Q: The target is bacterial adenylyl-sulfate kinase.

Target sequence: MVIWIIGLSGAGKTAIGREVCNQWKKSAPNTVLVDGDEIRAIVGQTKNPNSYTLAGRRANAERITKICSWLDNQDINVVCCILSIFPEMRATNREQFSEYFEVYVSVPMKNLIENDAKDLYAPAIEGNINNVVGIDIPFPEPVAADIIIKNATRSSTPKQIATKVLTAAGVIE

Starting minibinder: MSEELGRFIAERFVERYPHERPLWERQGEVEQFLERIRQYFGDDSEEGREFLEEALREYEEELRQ

Here is the predicted structure of the unmutated complex.
Amino acid sequence: MVIWIIGLSGAGKTAIGREVCNQWKKSAPNTVLVDGDEIRAIVGQTKNPNSYTLAGRRANAERITKICSWLDNQDINVVCCILSIFPEMRATNREQFSEYFEVYVSVPMKNLIENDAKDLYAPAIEGNINNVVGIDIPFPEPVAADIIIKNATRSSTPKQIATKVLTAAGVIE
Amino acid sequence: MSEELGRFIAERFVERYPHERPLWERQGEVEQFLERIRQYFGDDSEEGREFLEEALREYEEELRQ
């Protein structure tokens, strides 16, 4: 089964994904985390500006999808954390994975800008950096997610959110 | 939504949130920037609803002038 966690930078998808993976492993040890930023680092693309253009993000999304498919074909459960800006690729995911559950971690852009811990959004609005999704690269919001997690107030912990995700996916009670 | 109303909303938005003005000045399409305004507040924002309601009242007032 592939659980696909979508969110803008700063939305909390990685913290949630780690907890989903940790809780899922308790009943299914053959479960792994595929984090988009970690894969970019493994392939040496973190500091390559071309990896953040629309074309570079498509290549990265294709790579991550192939890694998830490779694991899924070996009966390994995958928790995938990805920004995911290509609706057509999300539609393909439902057809190609053995089981697919799509999670959208939704945070208003106002909250991301106000809590801009990585100093990402303000420079992008000013035009001082480019290729920031939600600013100069549009973010096509997921319209067919199996669950939407509203994470603006952080009133729920990553652990509580992960339990909700796994329950909704039918993995746990 | 008409392009005229959309531009009016966009202009009121960057008056209220001036840090967004550089992006509006670079933005080529009204509909794309209106979608950004929606994503700025999110779907359940009281602030977003109040902003839109006020902008619509102001637009209607300007049409009567």

All structures and binding effects here are computed estimates, untested by experiment.

What happens when the binder's proline 22 changes to lysine and its aspartate 44 to leucine?

A: This design ranks far worse than the start and has no reliable pose. Pro22, in the binder's second helix, originally rests against the target's Glu126, while Asp44, in a loop, forms a salt bridge with the target's Lys150. Leucine cannot keep that charge pairing, but either edit could be responsible.

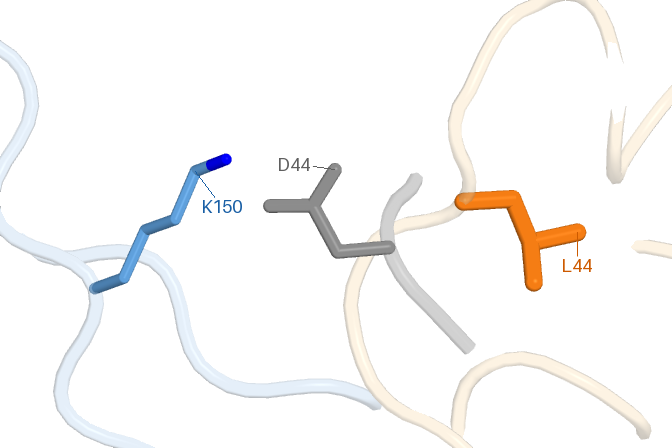
Aspartate 44 to leucine near the target's Lys150, overlaid on the earlier pose, with the old side chain gray, the new one orange and target residues blue. These views use one predicted model apiece and draw its polar contacts as dashes; the text counts only contacts that most of the models share.

Q: What about arginine 38 to glutamate, in the third helix?

A: It is predicted to impair binding. Arg38 forms a salt bridge with the target's Glu141, whereas Glu38 finds no stable partner. Losing that attraction probably outweighs any relief from the binder's Glu35 no longer sitting close to the like-charged Glu141.

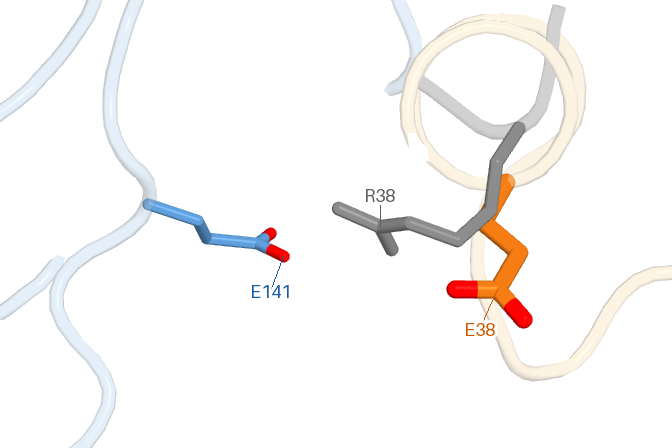
Arginine 38 to glutamate, with the target's Glu141.

Q: How does the starting binder fare with arginine 26 to tyrosine and glutamate 47 to alanine?

A: Much worse in the ranking, with no trustworthy placement on the target. From the second helix, Arg26 hydrogen-bonds to the backbone of the target's Ala124 and Ile125. From the fourth, Glu47 lies against the target's Lys110 in a salt bridge. Both polar side chains go at once, so their separate costs are unknown.

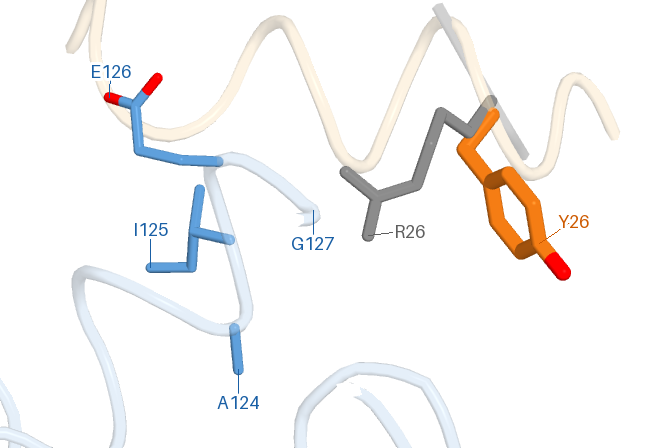
Arginine 26 to tyrosine, overlaid on the earlier pose beside target residues Ala124 to Gly127.

Q: And glutamine 39 to glutamate, in the third helix?

A: That edit is predicted to impair binding severely, and the pose becomes uncertain. Gln39 bonds backbone to backbone with the target's Met109 and also hydrogen-bonds to the backbone of the target's Phe139. Glutamate has nearly the same shape but lacks the amide that donates hydrogen bonds, which may be the problem.

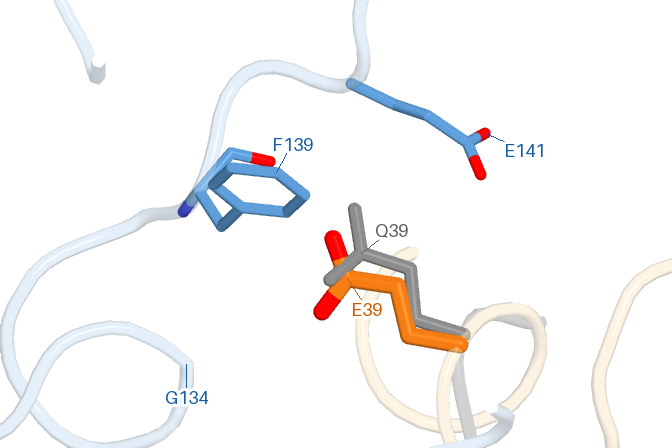
Glutamine 39 to glutamate, overlaid on the earlier pose with the target's Gly134, Phe139 and Glu141.

Q: Suppose arginine 26 changes to phenylalanine and arginine 36 to tyrosine?

A: The design ranks far below the start, and its position on the target is unresolved. Like Arg26, the third helix's Arg36 hydrogen-bonds to target backbone, in its case at Gly134. Aromatic rings lack arginine's flexible reach and charged tip, a plausible cause that cannot be pinned on either position.

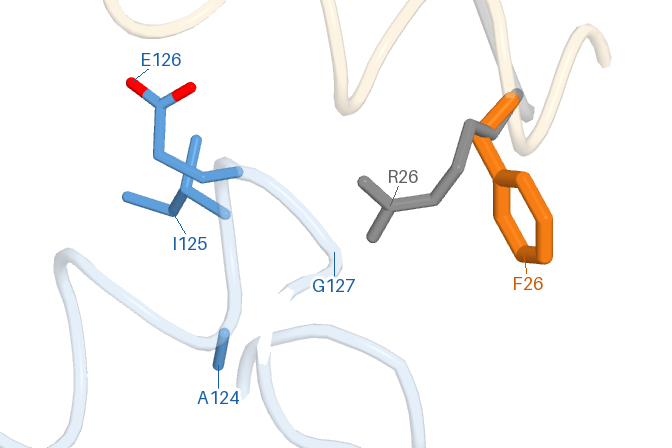
Arginine 26 to phenylalanine, overlaid on the earlier pose next to target residues Ala124 to Gly127.

Q: What comes of arginine 26 to lysine with glycine 42 to asparagine?

A: Predicted binding is greatly impaired, and no dependable pose emerges. Lysine keeps the charge but lacks the broad guanidinium group suited to bridging the target's Ala124 and Ile125 backbone. Gly42, in a binder loop, only grazes the target's Pro108, though glycine may allow a turn that asparagine strains. Either edit could account for the loss.

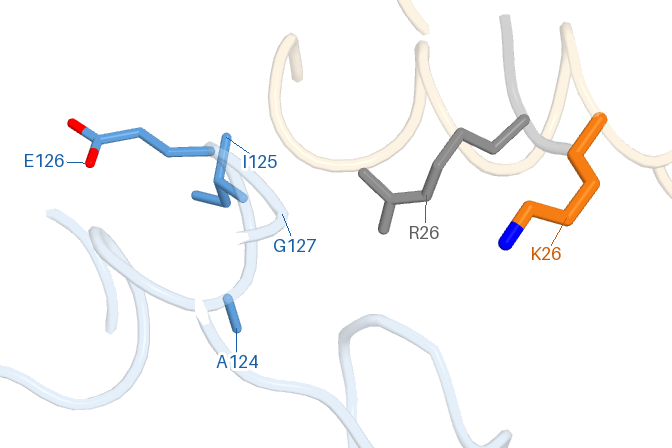
Arginine 26 to lysine, with target residues Ala124 to Gly127.

Q: How about glutamate 20 to phenylalanine and proline 22 to tryptophan, both in the second helix?

A: Together they rank far worse, leaving the binding arrangement in doubt. Glu20 only brushes the target's Ile113 and Ile125, and Pro22 sits against its Glu126. The large rings may crowd this patch, or the helix may depend on proline's rigidity; the contacts do not settle it.

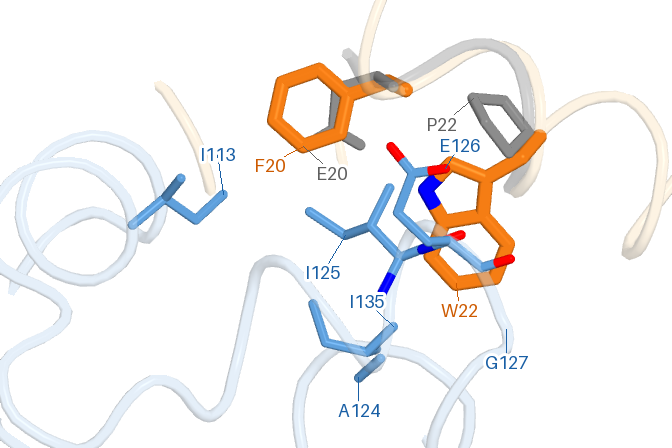
Proline 22 to tryptophan and glutamate 20 to phenylalanine, overlaid on the earlier pose near the target's Ile113, Ile125, Glu126 and Ile135.

Q: What does phenylalanine 41 to methionine do, in the third helix?

A: It is predicted to impair binding sharply, with no convincing pose. Phe41 has only a glancing contact with the target's Pro108, which does not explain so large an effect. Its ring may instead brace the binder's own fold.

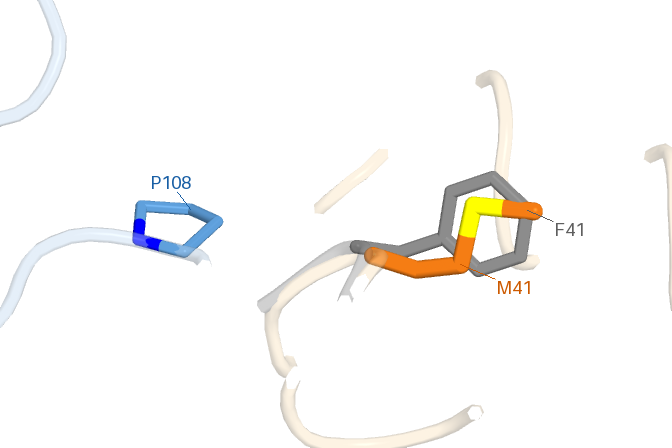
Phenylalanine 41 to methionine, with the target's Pro108.

Q: And leucine 23 to valine together with tyrosine 40 to aspartate?

A: This design ranks much worse and cannot be placed reliably. Leu23, in the second helix, nestles against the target's Ile135. Tyr40, in the third, lies against the target's Lys110 and Ile113 and makes backbone hydrogen bonds with its Met109 and Lys110. Valine is shorter and aspartate is small and charged, so both edits probably sacrifice nonpolar contact.

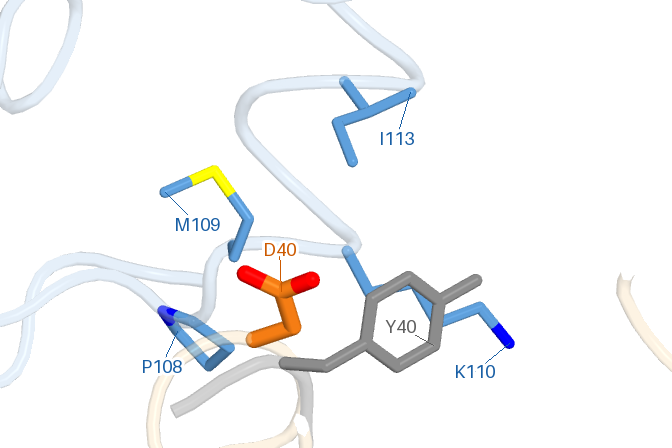
Tyrosine 40 to aspartate, overlaid on the earlier pose with the target's Pro108, Met109, Lys110 and Ile113.

Q: What about aspartate 43 to leucine, in the loop after the third helix?

A: It is predicted to improve binding, and this becomes the best design so far. Asp43 has no lasting contact with the target, whereas Leu43 settles against the target's Tyr104, Glu141 and Ile148. Leucine likely suits the nonpolar surfaces of the tyrosine and isoleucine, and it also removes a negative charge near Glu141.

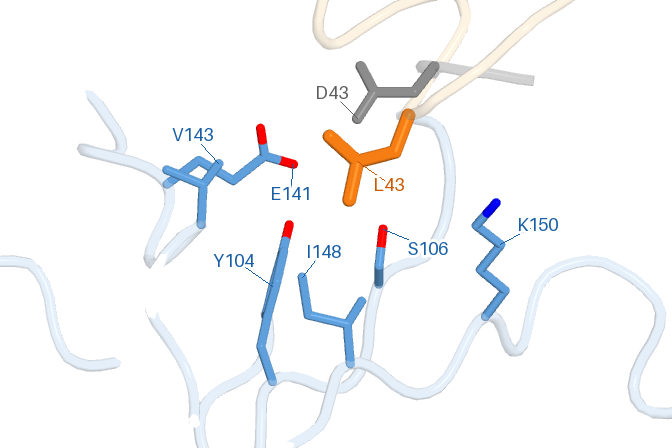
Aspartate 43 to leucine, with target residues including Tyr104, Glu141, Ile148 and Lys150.

Q: With Leu43 in place, what follows from arginine 36 to phenylalanine?

A: It ranks far worse than the best design so far. The hydrogen bond to the target's Gly134 gives way to ring contact with its Met109, and the binder shifts. The binder's Leu23, Arg26 and Arg38 lose their links to the target's Ile135, Ile125 and Glu141, respectively. In this setting, the new contact apparently cannot compensate for the displacement.

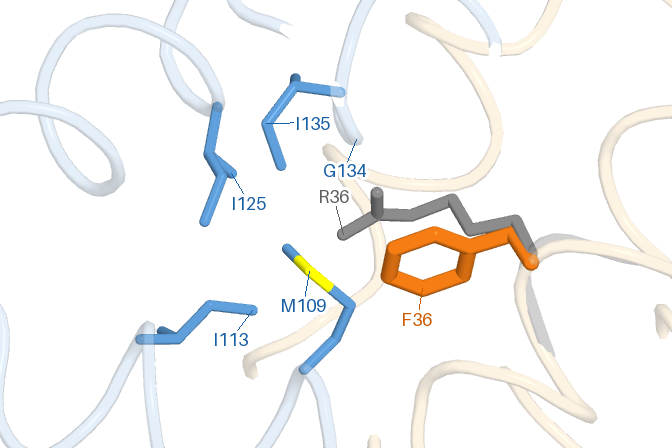
Arginine 36 to phenylalanine, with target residues including Met109, Gly134 and Ile135.

Q: How does the Leu43 design respond to arginine 36 to tryptophan plus arginine 38 to tyrosine?

A: The prediction is heavily impaired binding, without a credible pose. The arginines that engage the target's Gly134 backbone and Glu141 are both replaced by uncharged rings. Losing the salt bridge probably contributes, as it seems to with Glu38, but the edits are not separated here.

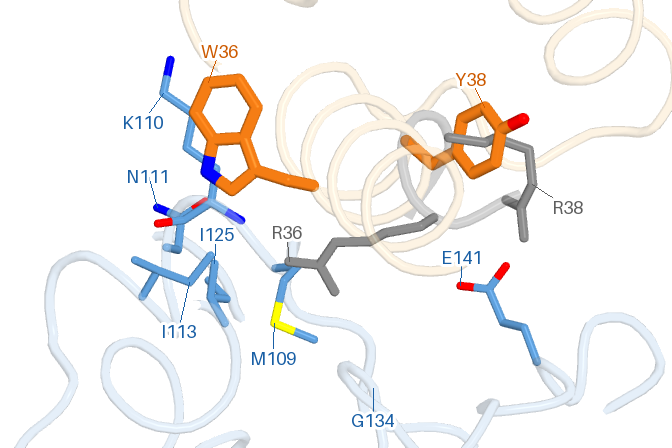
Arginine 36 to tryptophan and arginine 38 to tyrosine, overlaid on the earlier pose near the target's Met109, Gly134 and Glu141.

Q: What about tyrosine 40 to isoleucine?

A: That ranks far below the best design so far, and the pose is unreliable. Isoleucine is hydrophobic, but its short, branched side chain probably cannot cover the target's Lys110 and Ile113 as the ring does. It might also disturb the backbone pairing with the target's Met109 and Lys110.

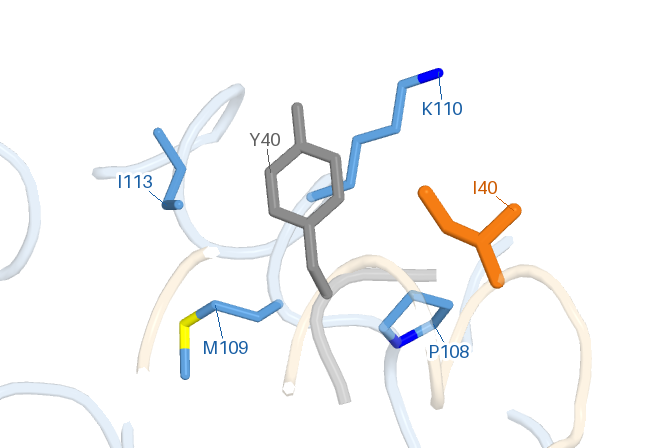
Tyrosine 40 to isoleucine, overlaid on the earlier pose with the target's Pro108, Met109, Lys110 and Ile113.

Q: And glutamate 20 to leucine with glutamate 29 to aspartate?

A: The pair ranks better and joins Leu43 in the best design so far. Where Glu20 only skims the target's Ile113 and Ile125, Leu20 fits against Ile125. The binder's Arg36 also gains contact with the target's Ile135 and a hydrogen bond to its backbone. Loop position 29 makes no consistent target contact in either form. Matching leucine to isoleucine is the likelier source of the gain, though neither edit is tested alone.

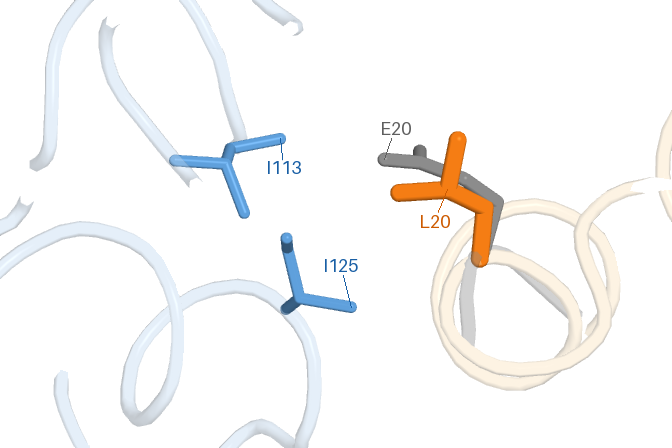
Glutamate 20 to leucine, with the target's Ile113 and Ile125.

Q: On that design, what is the effect of histidine 19 to phenylalanine and arginine 36 to phenylalanine?

A: The ranking is about level, so neither edit is kept. In the second helix, His19 lightly touches the target's Ile125 and Glu126, and Phe19 is just as peripheral, near Ile113 and Ile125. Phe36 trades arginine's contacts with the target's Ile135 for contact with its Met109. Since Phe36 ranks far worse in the earlier setting, its effect seems to depend on the other edits present, though the contacts do not show how.

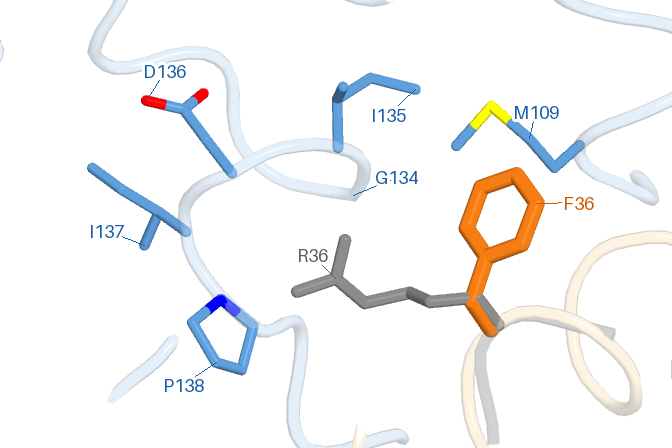
Arginine 36 to phenylalanine, with the target's Met109 and residues Gly134 to Pro138.

Q: What does glutamine 39 to glutamate do in the design carrying Leu20, Asp29 and Leu43?

A: It is predicted to impair binding greatly. Glu39 keeps the backbone pairing with the target's Met109 but loses the bond to its Phe139, consistent with a need for glutamine's amide. The binder's Arg36 also loses its hydrogen bond to the target's Ile135 backbone, and a new one there from the binder's Gln27 apparently does not compensate.

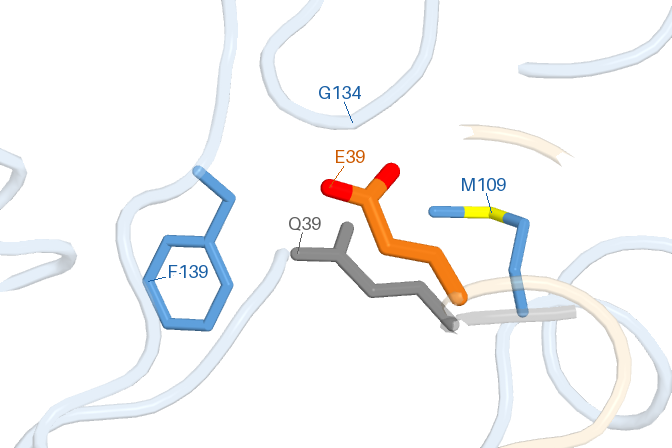
Glutamine 39 to glutamate, with the target's Met109, Gly134 and Phe139.

Q: Which design is best overall?

A: The one combining glutamate 20 to leucine, glutamate 29 to aspartate and aspartate 43 to leucine. It ranks far better than the start, and its interface is modeled with confidence.

Final sequence: MSEELGRFIAERFVERYPHLRPLWERQGDVEQFLERIRQYFGLDSEEGREFLEEALREYEEELRQ

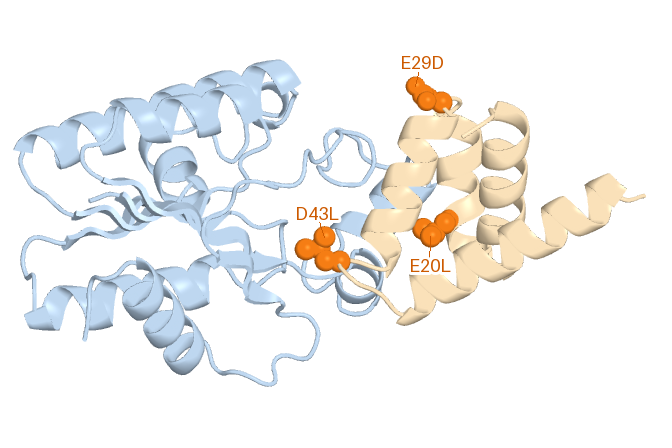
The final complex, with the target pale blue, the binder pale orange and the changed side chains Leu20, Asp29 and Leu43 as orange spheres.

Q: What does this target want from a binder?

A: The predictions favor polar anchors flanked by nonpolar contacts. The clearest binder preferences are arginine at 38 for the target's Glu141, glutamine at 39 for its Phe139 backbone, tyrosine at 40 against its Lys110 and Ile113, and phenylalanine at 41, perhaps for internal support. Leucine is favored at 43, beside the target's Ile148, and probably at 20, beside its Ile125.

The binder's Pro22, Leu23, Arg26, Asp44 and Glu47 also look worth keeping, though each is changed only alongside another edit. Leu23 covers the target's Ile135, Arg26 holds its backbone at Ala124 and Ile125, and the acids pair with its Lys150 and Lys110. Arginine is the safer choice at 36, where phenylalanine is tolerated in only one setting.

The predictions argue against acids at 38 and 39, smaller side chains at 40, and trading the anchoring arginines for aromatic rings. They favor adding moderate nonpolar bulk where an acidic side chain makes little contact with the target.